Q: What surface of the target does this binder cover?

A: The target is a Rieske domain-containing protein from a Betaproteobacteria bacterium. The binder, a 76-residue minibinder, lays two helices and a loop across a patch of strands and neighbouring loops, where exposed hydrophobic side chains sit among glutamates and polar groups. Every structure and effect described here is computed by a prediction model, not measured.

Q: Here is the target sequence: MARIDVTEAVQSLGAGESRALAAGGEEIALCRGDSGVFAVADLCTHAHARLTDGFVLGDLIECPLHQAQYRLDTGELVEGPECPALRTFPLIEQGGRWFVET

And here is the starting binder: VSALFRAFPRSDYTRADYERLARRYRELLEILRTRPLSPRRRRKLREYLEDMLDQISIARFLRRRERLARRRRRAA

Folding the sequences together gives this model.
């Protein structure tokens, strides 16, 4: 399990924003929702559209292709065509810095 | 054409997909009209809505092609 410093990426996110990054061989969407910041897979499980091209509203991220809506905290699908949950990645704040675990 | 169109699997767009897209478009348009959003988020939502309209147009085109193909098969 790799632990990667993503502090600058997290600090650059405004409310309701998302940013793509590659870390530990994973394509990750960092998202700032209403409840905090989250790391989820950037590829939608339905058709592999990029979720960072979608829209964050509340604590959900919406895929731009079929409007699947996933919870940022669990990756669970809450609306849209039936498809698997998103993979989530632990995002840990420690000593003023942020780390994603892959 | 936007990045959204290039990723869209045009051949698998169903009536249910169209109806979901159209409903969500109206919901997000209401959010754009009524909610306080930062200029950056307002711009992104507007671009997202424009991409959704393009998807709707593609879906209508594909459904029309399918209806015409069915008519030819029945007429033959």
């Amino acid at each position: 399990m790799a632990r990667i410093d993503v502090t600058e990426a997290v600090q650059s996110l405004g409310a309701g924003e998302s940013r793509a990054l590659a870390a530990g061989g994973e394509e990750i969407a960092l998202c700032r929702g209403d409840s905090g910041v989250f790391a989820v897979a950037d590829l939608c499980t339905h058709a592999h559209a990029r979720l960072t091209d979608g829209f964050v509203l509340g604590d959900l991220i919406e895929c731009p292709l079929h409007q699947a809506q996933y919870r940022l905290d669990t990756g669970e699908l809450v609306e849209g065509p039936e498809c698997p949950a998103l993979r989530t990645f632990p995002l840990i704040e420690q000593g003023g810095r942020w780390f994603v675990e892959t | 054409v936007s990045a959204l169109f290039r990723a869209f699997p045009r051949s698998d767009y169903t009536r249910a997909d169209y109806e979901r897209l159209a409903r969500r478009y109206r919901e997000l348009l209401e959010i754009l009209r009524t909610r306080p959003l930062s200029p950056r988020r307002r711009r992104k939502l507007r671009e997202y809505l424009e991409d959704m309209l393009d998807q709707i147009s593609i879906a209508r085109f594909l459904r029309r092609r399918e209806r015409l193909a069915r008519r030819r098969r029945r007429a033959a």

Each step alters the best design so far, the template. The first pairs A3→N with R24→V. Binder A3, in the loop, only grazes target D53, while binder R24, in helix 1, lies against target E62 and Q67 and forms a salt bridge with E62. Does binding get worse or better?

A: Much worse, most likely, so the starting design remains the template. The model finds no convincing placement for the variant. Valine cannot pair with a glutamate, which is a plausible cause, but the two swaps come together and neither can be blamed alone.

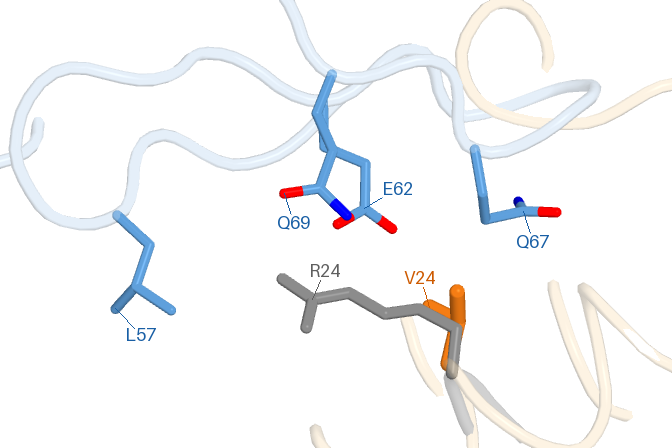
R24→V laid onto the earlier pose, with the old side chain gray, the new one orange, and target L57, E62, Q67 and Q69 blue. Dashes in these pictures mark polar contacts in a single prediction; only those that persist from model to model count as bonds in the text.

Q: Binder R20, in helix 1, hydrogen bonds to the backbone of target H66 and rests on G80 and P81. With R20→Y, does the binder hold on any differently?

A: Yes, it is predicted to hold on better, and this becomes the template. Y20 keeps target G80 and P81, adds packing against Q67 and E79, and hydrogen bonds to Q69 and the Q67 backbone. Elsewhere, binder R10, R24 and I31 pick up target H66, Q69 and L57, respectively. A flat ring probably suits the glycine and proline surface, while the hydroxyl can reach polar partners beside it.

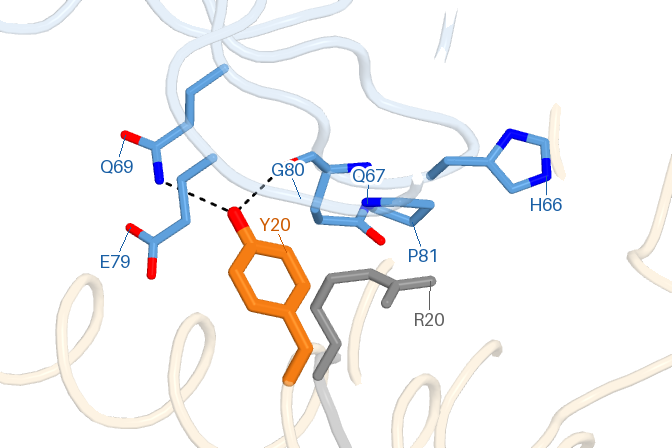
R20→Y beside target H66, Q67, Q69, E79, G80 and P81.

Q: Next, Y20→H replaces that tyrosine, and L45→Y replaces a helix 2 leucine that leans on target F55. Would this variant bind more weakly than the template, or more strongly?

A: Far more weakly, the prediction says, and both swaps are dropped. There is no reliable pose from which to read contacts. Histidine may be too short to make the tyrosine's bonds, or Y45 may crowd target F55; this step cannot separate the two.

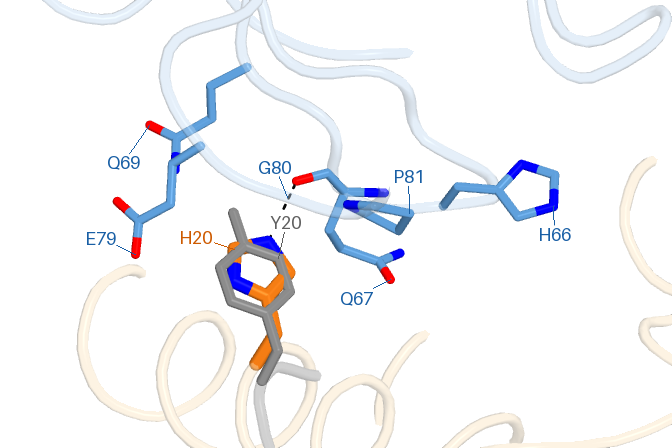
Y20→H with target Q67, Q69 and E79 through P81.

Q: Y20→F removes only the hydroxyl from the binder residue that bonds to target Q67 and Q69. Does that compromise recognition?

A: Yes, predicted recognition suffers, so Y20 stays. F20 still lies against target Q67, E79, G80 and P81, but both hydrogen bonds disappear. Binder R24 also loses target Q69, and binder Y48 loses F55. The ring alone appears to do only part of the tyrosine's job.

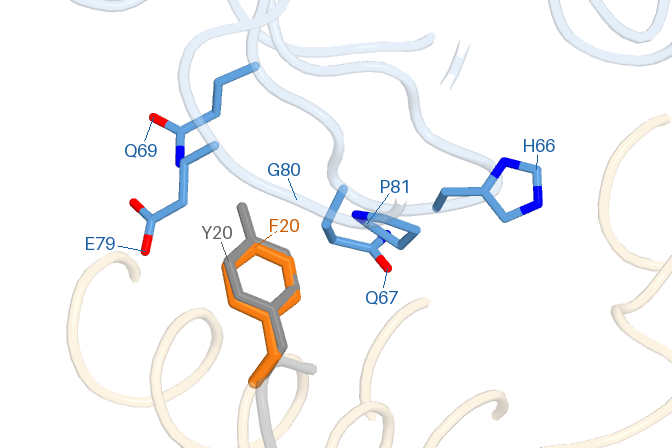
Y20→F among target Q67, Q69, E79, G80 and P81.

Q: In helix 2, binder R41 hydrogen bonds to the backbones of target G16 and V56 and touches G16 and F55. Is binding worse or better with R41→N?

A: Worse, most likely, and the template is unchanged. N41 bonds to the backbones of target A15 and G16 but lets go of V56 and F55. Binder R10 loses target H66, binder Y48 loses G54, and binder R24 trades packing for a hydrogen bond at Q69. Asparagine may be too small to span the gap between target G16 and V56.

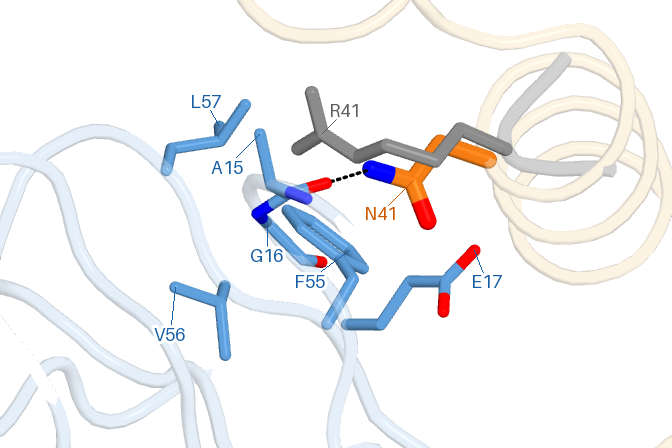
R41→N near target A15, G16, F55 and V56.

Q: If the same arginine, with its backbone bonds, is swapped by R41→D, does the hold change?

A: Yes, the binder is expected to lose much of its hold, and R41 stays. No trustworthy pose emerges. An aspartate side chain cannot donate hydrogen bonds to backbone carbonyls, and its charge may be repelled by nearby target E17.

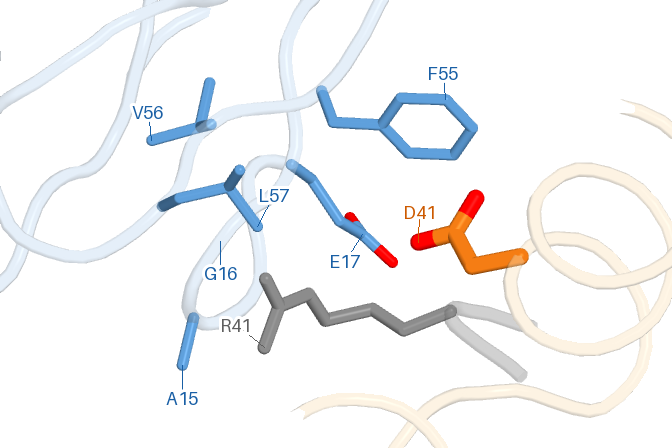
R41→D with target G16, E17, F55 and V56.

Q: Binder M52, also in helix 2, sits against target Q67. Would M52→R bind more weakly or more strongly?

A: Much more weakly, most likely, so methionine is retained. The model cannot settle on a docked arrangement. One possibility is that a charge fits poorly in this part of the interface, where binder R24 already approaches the same glutamine.

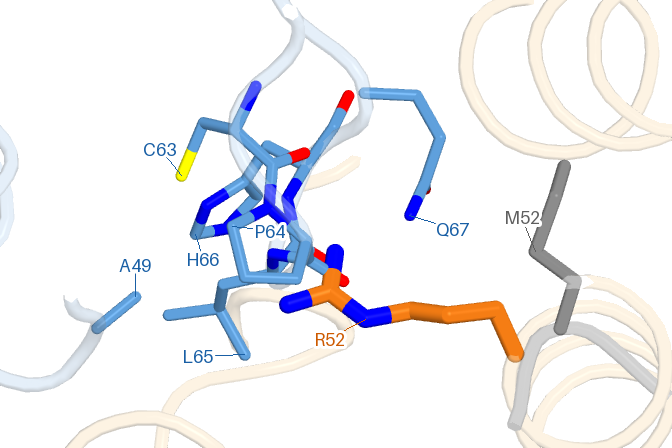
M52→R laid onto the earlier pose, beside target C63 through Q67.

Q: Binder L21 touches target Q67 too, from helix 1. Does L21→I compromise recognition?

A: No, predicted recognition is about the same, and the template keeps leucine. I21 still meets target Q67. Binder Y13 and D17 gain target H66 and P81, while binder R10 and I31 lose H66 and L57. Either of these similarly sized hydrophobic side chains seems adequate.

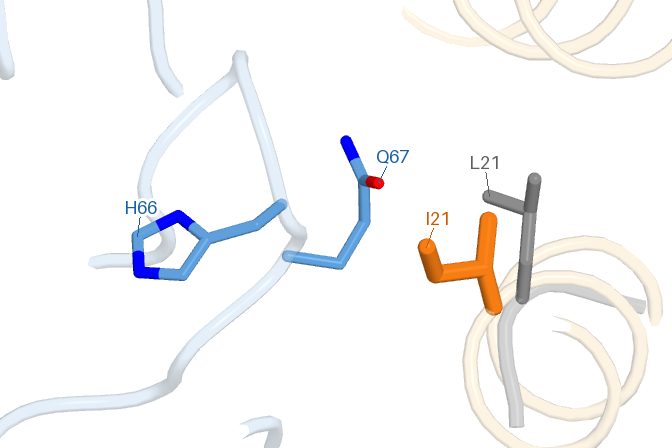
L21→I next to target H66 and Q67.

Q: Binder R24 now lies against target E62, Q67 and Q69 and still makes its salt bridge with E62. Does binding get worse or better with R24→L alone?

A: Far worse in the prediction, with no dependable pose, so R24 stays. Leucine offers bulk but no charge, which suggests that the pairing with target E62 matters. Losing it could also explain the first step, although A3→N is never tested separately.

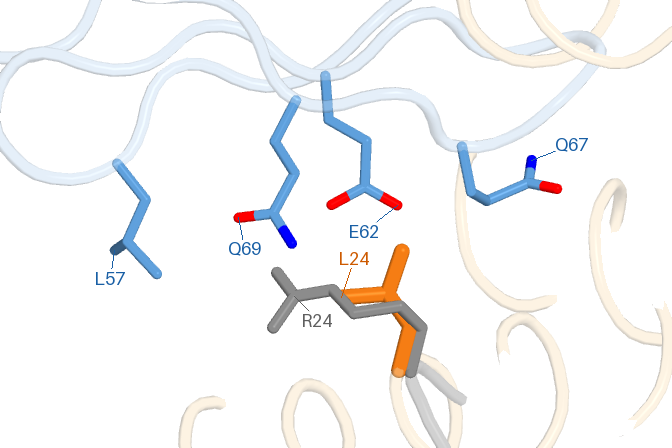
R24→L laid onto the earlier pose, with target L57, E62, Q67 and Q69.

Q: Binder D51, in helix 2, has no consistent contact with the target. If we swap in D51→Y, does the binder hold on any differently?

A: Yes, its modelled hold improves, and Y51 joins Y20 in the template. The new ring rests on target P64, and binder Q55 gains a hydrogen bond to the backbone of target L65. Aromatic rings often stack well on proline. Removing a negative charge near an acidic surface may help as well.

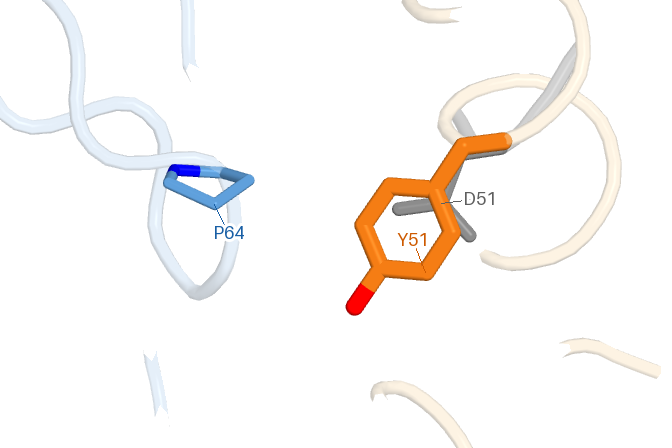
D51→Y beside target P64.

Q: In this template, binder L4 in the loop just brushes target D53. Would L4→T bind more weakly or more strongly?

A: Probably neither; the two are predicted to be roughly equal, and L4 stays. T4 makes no lasting contact, while binder R41 picks up a bond to the backbone of target G16. Position 4 seems to contribute little in this pose.

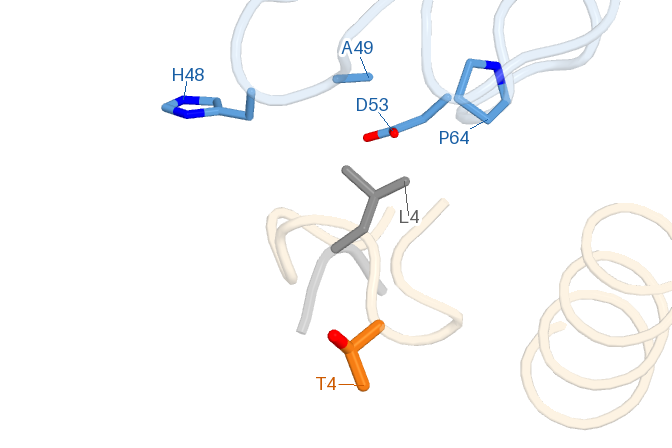
L4→T with target H48, A49, D53 and P64.

Q: Binder Y20 still covers target Q67, E79, G80 and P81, bonding to Q67 and Q69. Does Y20→A compromise recognition?

A: Yes, predicted recognition is severely compromised, and the tyrosine is kept. A20 has no stable contact. The salt bridge from binder R23 to target E79 also goes, as do the bonds from binder Q55 to target L65 and Q67. Since the losses reach both helices, Y20 probably helps seat the whole binder.

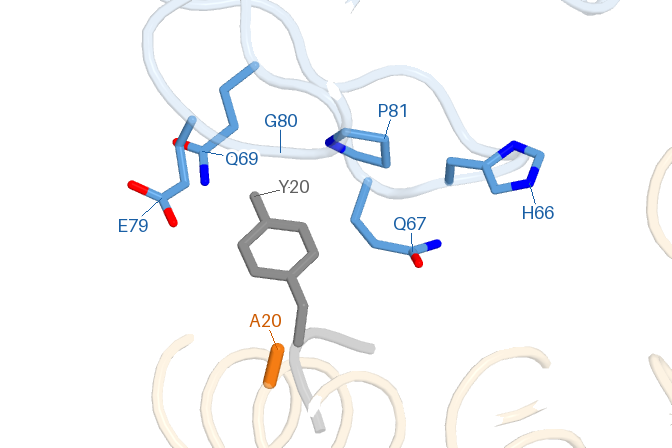
Y20→A facing target Q67, Q69, E79, G80 and P81.

Q: Now F8→Y comes with K44→R. Binder F8, in the loop, currently touches target H48. Binder K44, in helix 2, bonds to the backbone of target T52 and lies along D53 and F55. Is binding worse or better?

A: Most likely neither, by the prediction, and neither swap is carried forward. Y8 touches target H48, A49, D53 and P64 and bonds to D53 and the R50 backbone. R44 keeps target F55 and bonds to the D53 and G54 backbones. Among other shifts, binder Y51 gains a backbone bond to target P64, while binder Y48 and Q55 lose theirs to C63 and P64. The gains and losses may cancel out.

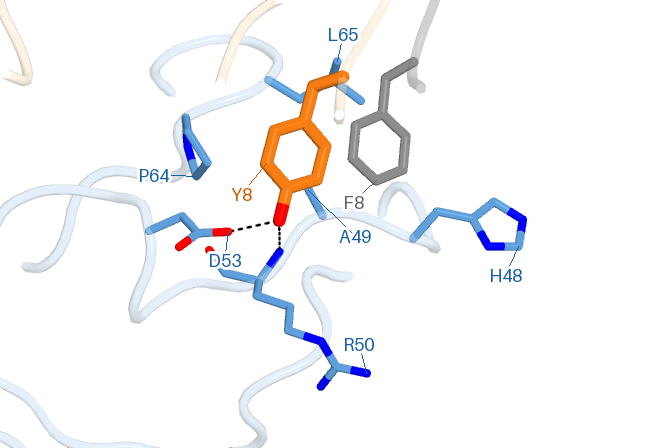
F8→Y with the old binder laid onto the new pose, near target H48, A49, R50, D53 and P64.

Q: Binder L28, in helix 1, makes only glancing contact with target F55, L57 and E62. Does L28→R change the hold?

A: Yes, the computed hold falls sharply, so L28 remains. The variant cannot be placed with any certainty. Although target E62 is close, arginine may be too long and too polar for the space beside F55 and L57.

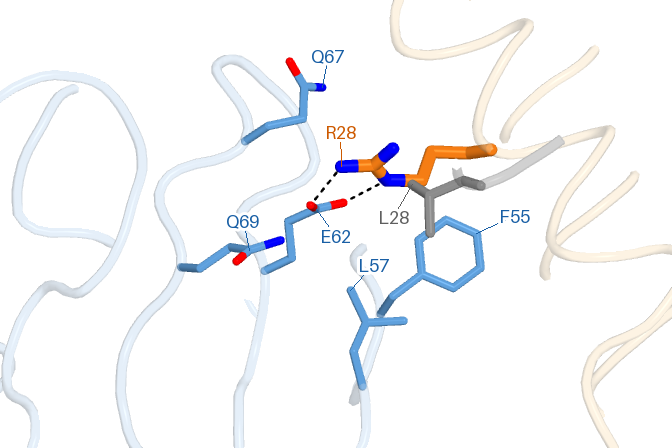
L28→R near target F55, L57 and E62.

Q: Take E30→S together with R41→H. Binder E30, in helix 1, has no regular target partner, while binder R41 touches target G16 and bonds to the V56 backbone. Would this variant bind more weakly or more strongly?

A: More strongly, the model predicts, and both swaps enter the template. H41 keeps the bond to target V56 and nestles against A15, G16 and F55, while S30 stays out of contact. Binder L28 now meets target F55, and binder Y51 bonds to the backbone of target P64. A ring that can also donate a hydrogen bond plausibly suits this spot, but an indirect contribution from E30→S cannot be excluded.

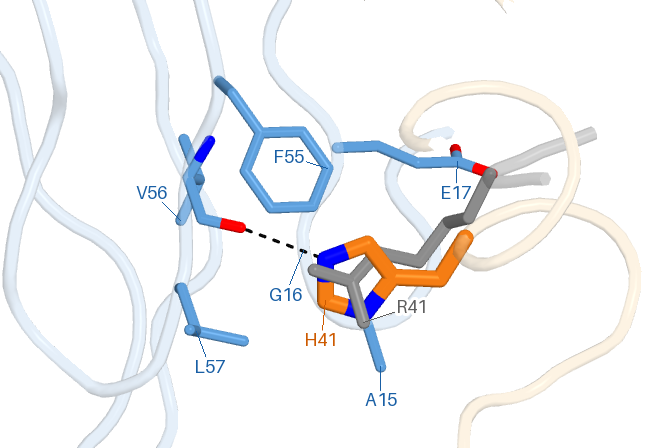
R41→H among target A15, G16, F55 and V56.

Q: Binder R67, far along helix 2, makes no persistent contact with the target. Does R67→G compromise recognition?

A: No, predicted recognition is essentially unaffected, and the template keeps arginine. G67 makes no contact either. Glycine tends to loosen a helix, but this position is probably too remote for that to matter at the interface.

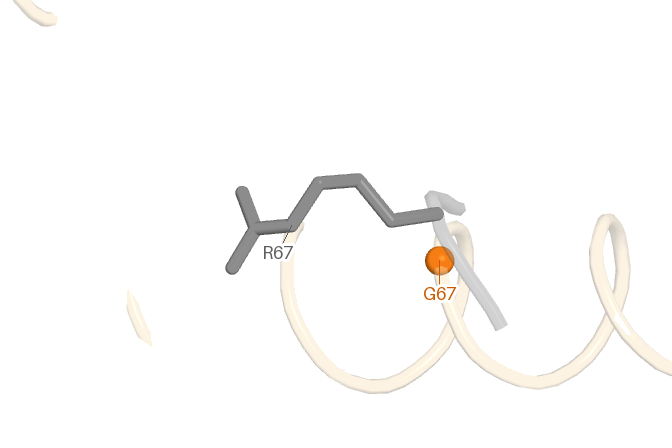
R67→G, with no target residue close enough to be drawn.

Q: Which design comes out best overall?

A: The one carrying R20→Y, E30→S, R41→H and D51→Y. It is predicted to bind far better than the starting design, and its interface is modelled with confidence.

Its sequence is: VSALFRAFPRSDYTRADYEYLARRYRELLSILRTRPLSPRHRRKLREYLEYMLDQISIARFLRRRERLARRRRRAA

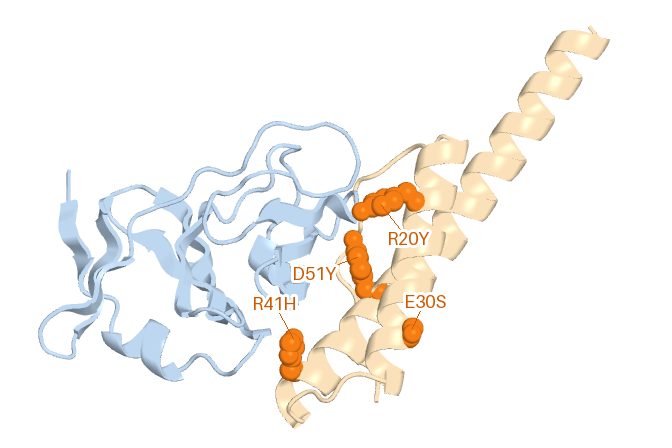
The whole final complex, with the target pale blue, the binder pale orange and the side chains that differ from the start as orange spheres.

Q: So what does this target want from a binder?

A: On helix 1, the predictions favor tyrosine at binder position 20, with a ring to cover target G80 and P81 and a hydroxyl for Q67 and Q69. They favor arginine at 24, paired with target E62, and accept leucine or isoleucine at 21.

On helix 2, they favor tyrosine at 51 against target P64, and a side chain at 41 that can hydrogen bond to the backbone of target V56. Arginine does that, as does histidine, which is tested only alongside S30. Binder Y48 lies across target G54, F55, E62 and P64, binder Q55 bonds to L65 and Q67, and binder R23 and R40 form salt bridges with E79 and E17, though none of these four is varied.

The predictions disfavor taking the hydroxyl or ring from binder position 20, making 24 hydrophobic, and putting asparagine or especially aspartate at 41. They also disfavor arginine in place of the hydrophobic residues at 28 and 52, so the target's glutamates are no reason to add positive charge everywhere.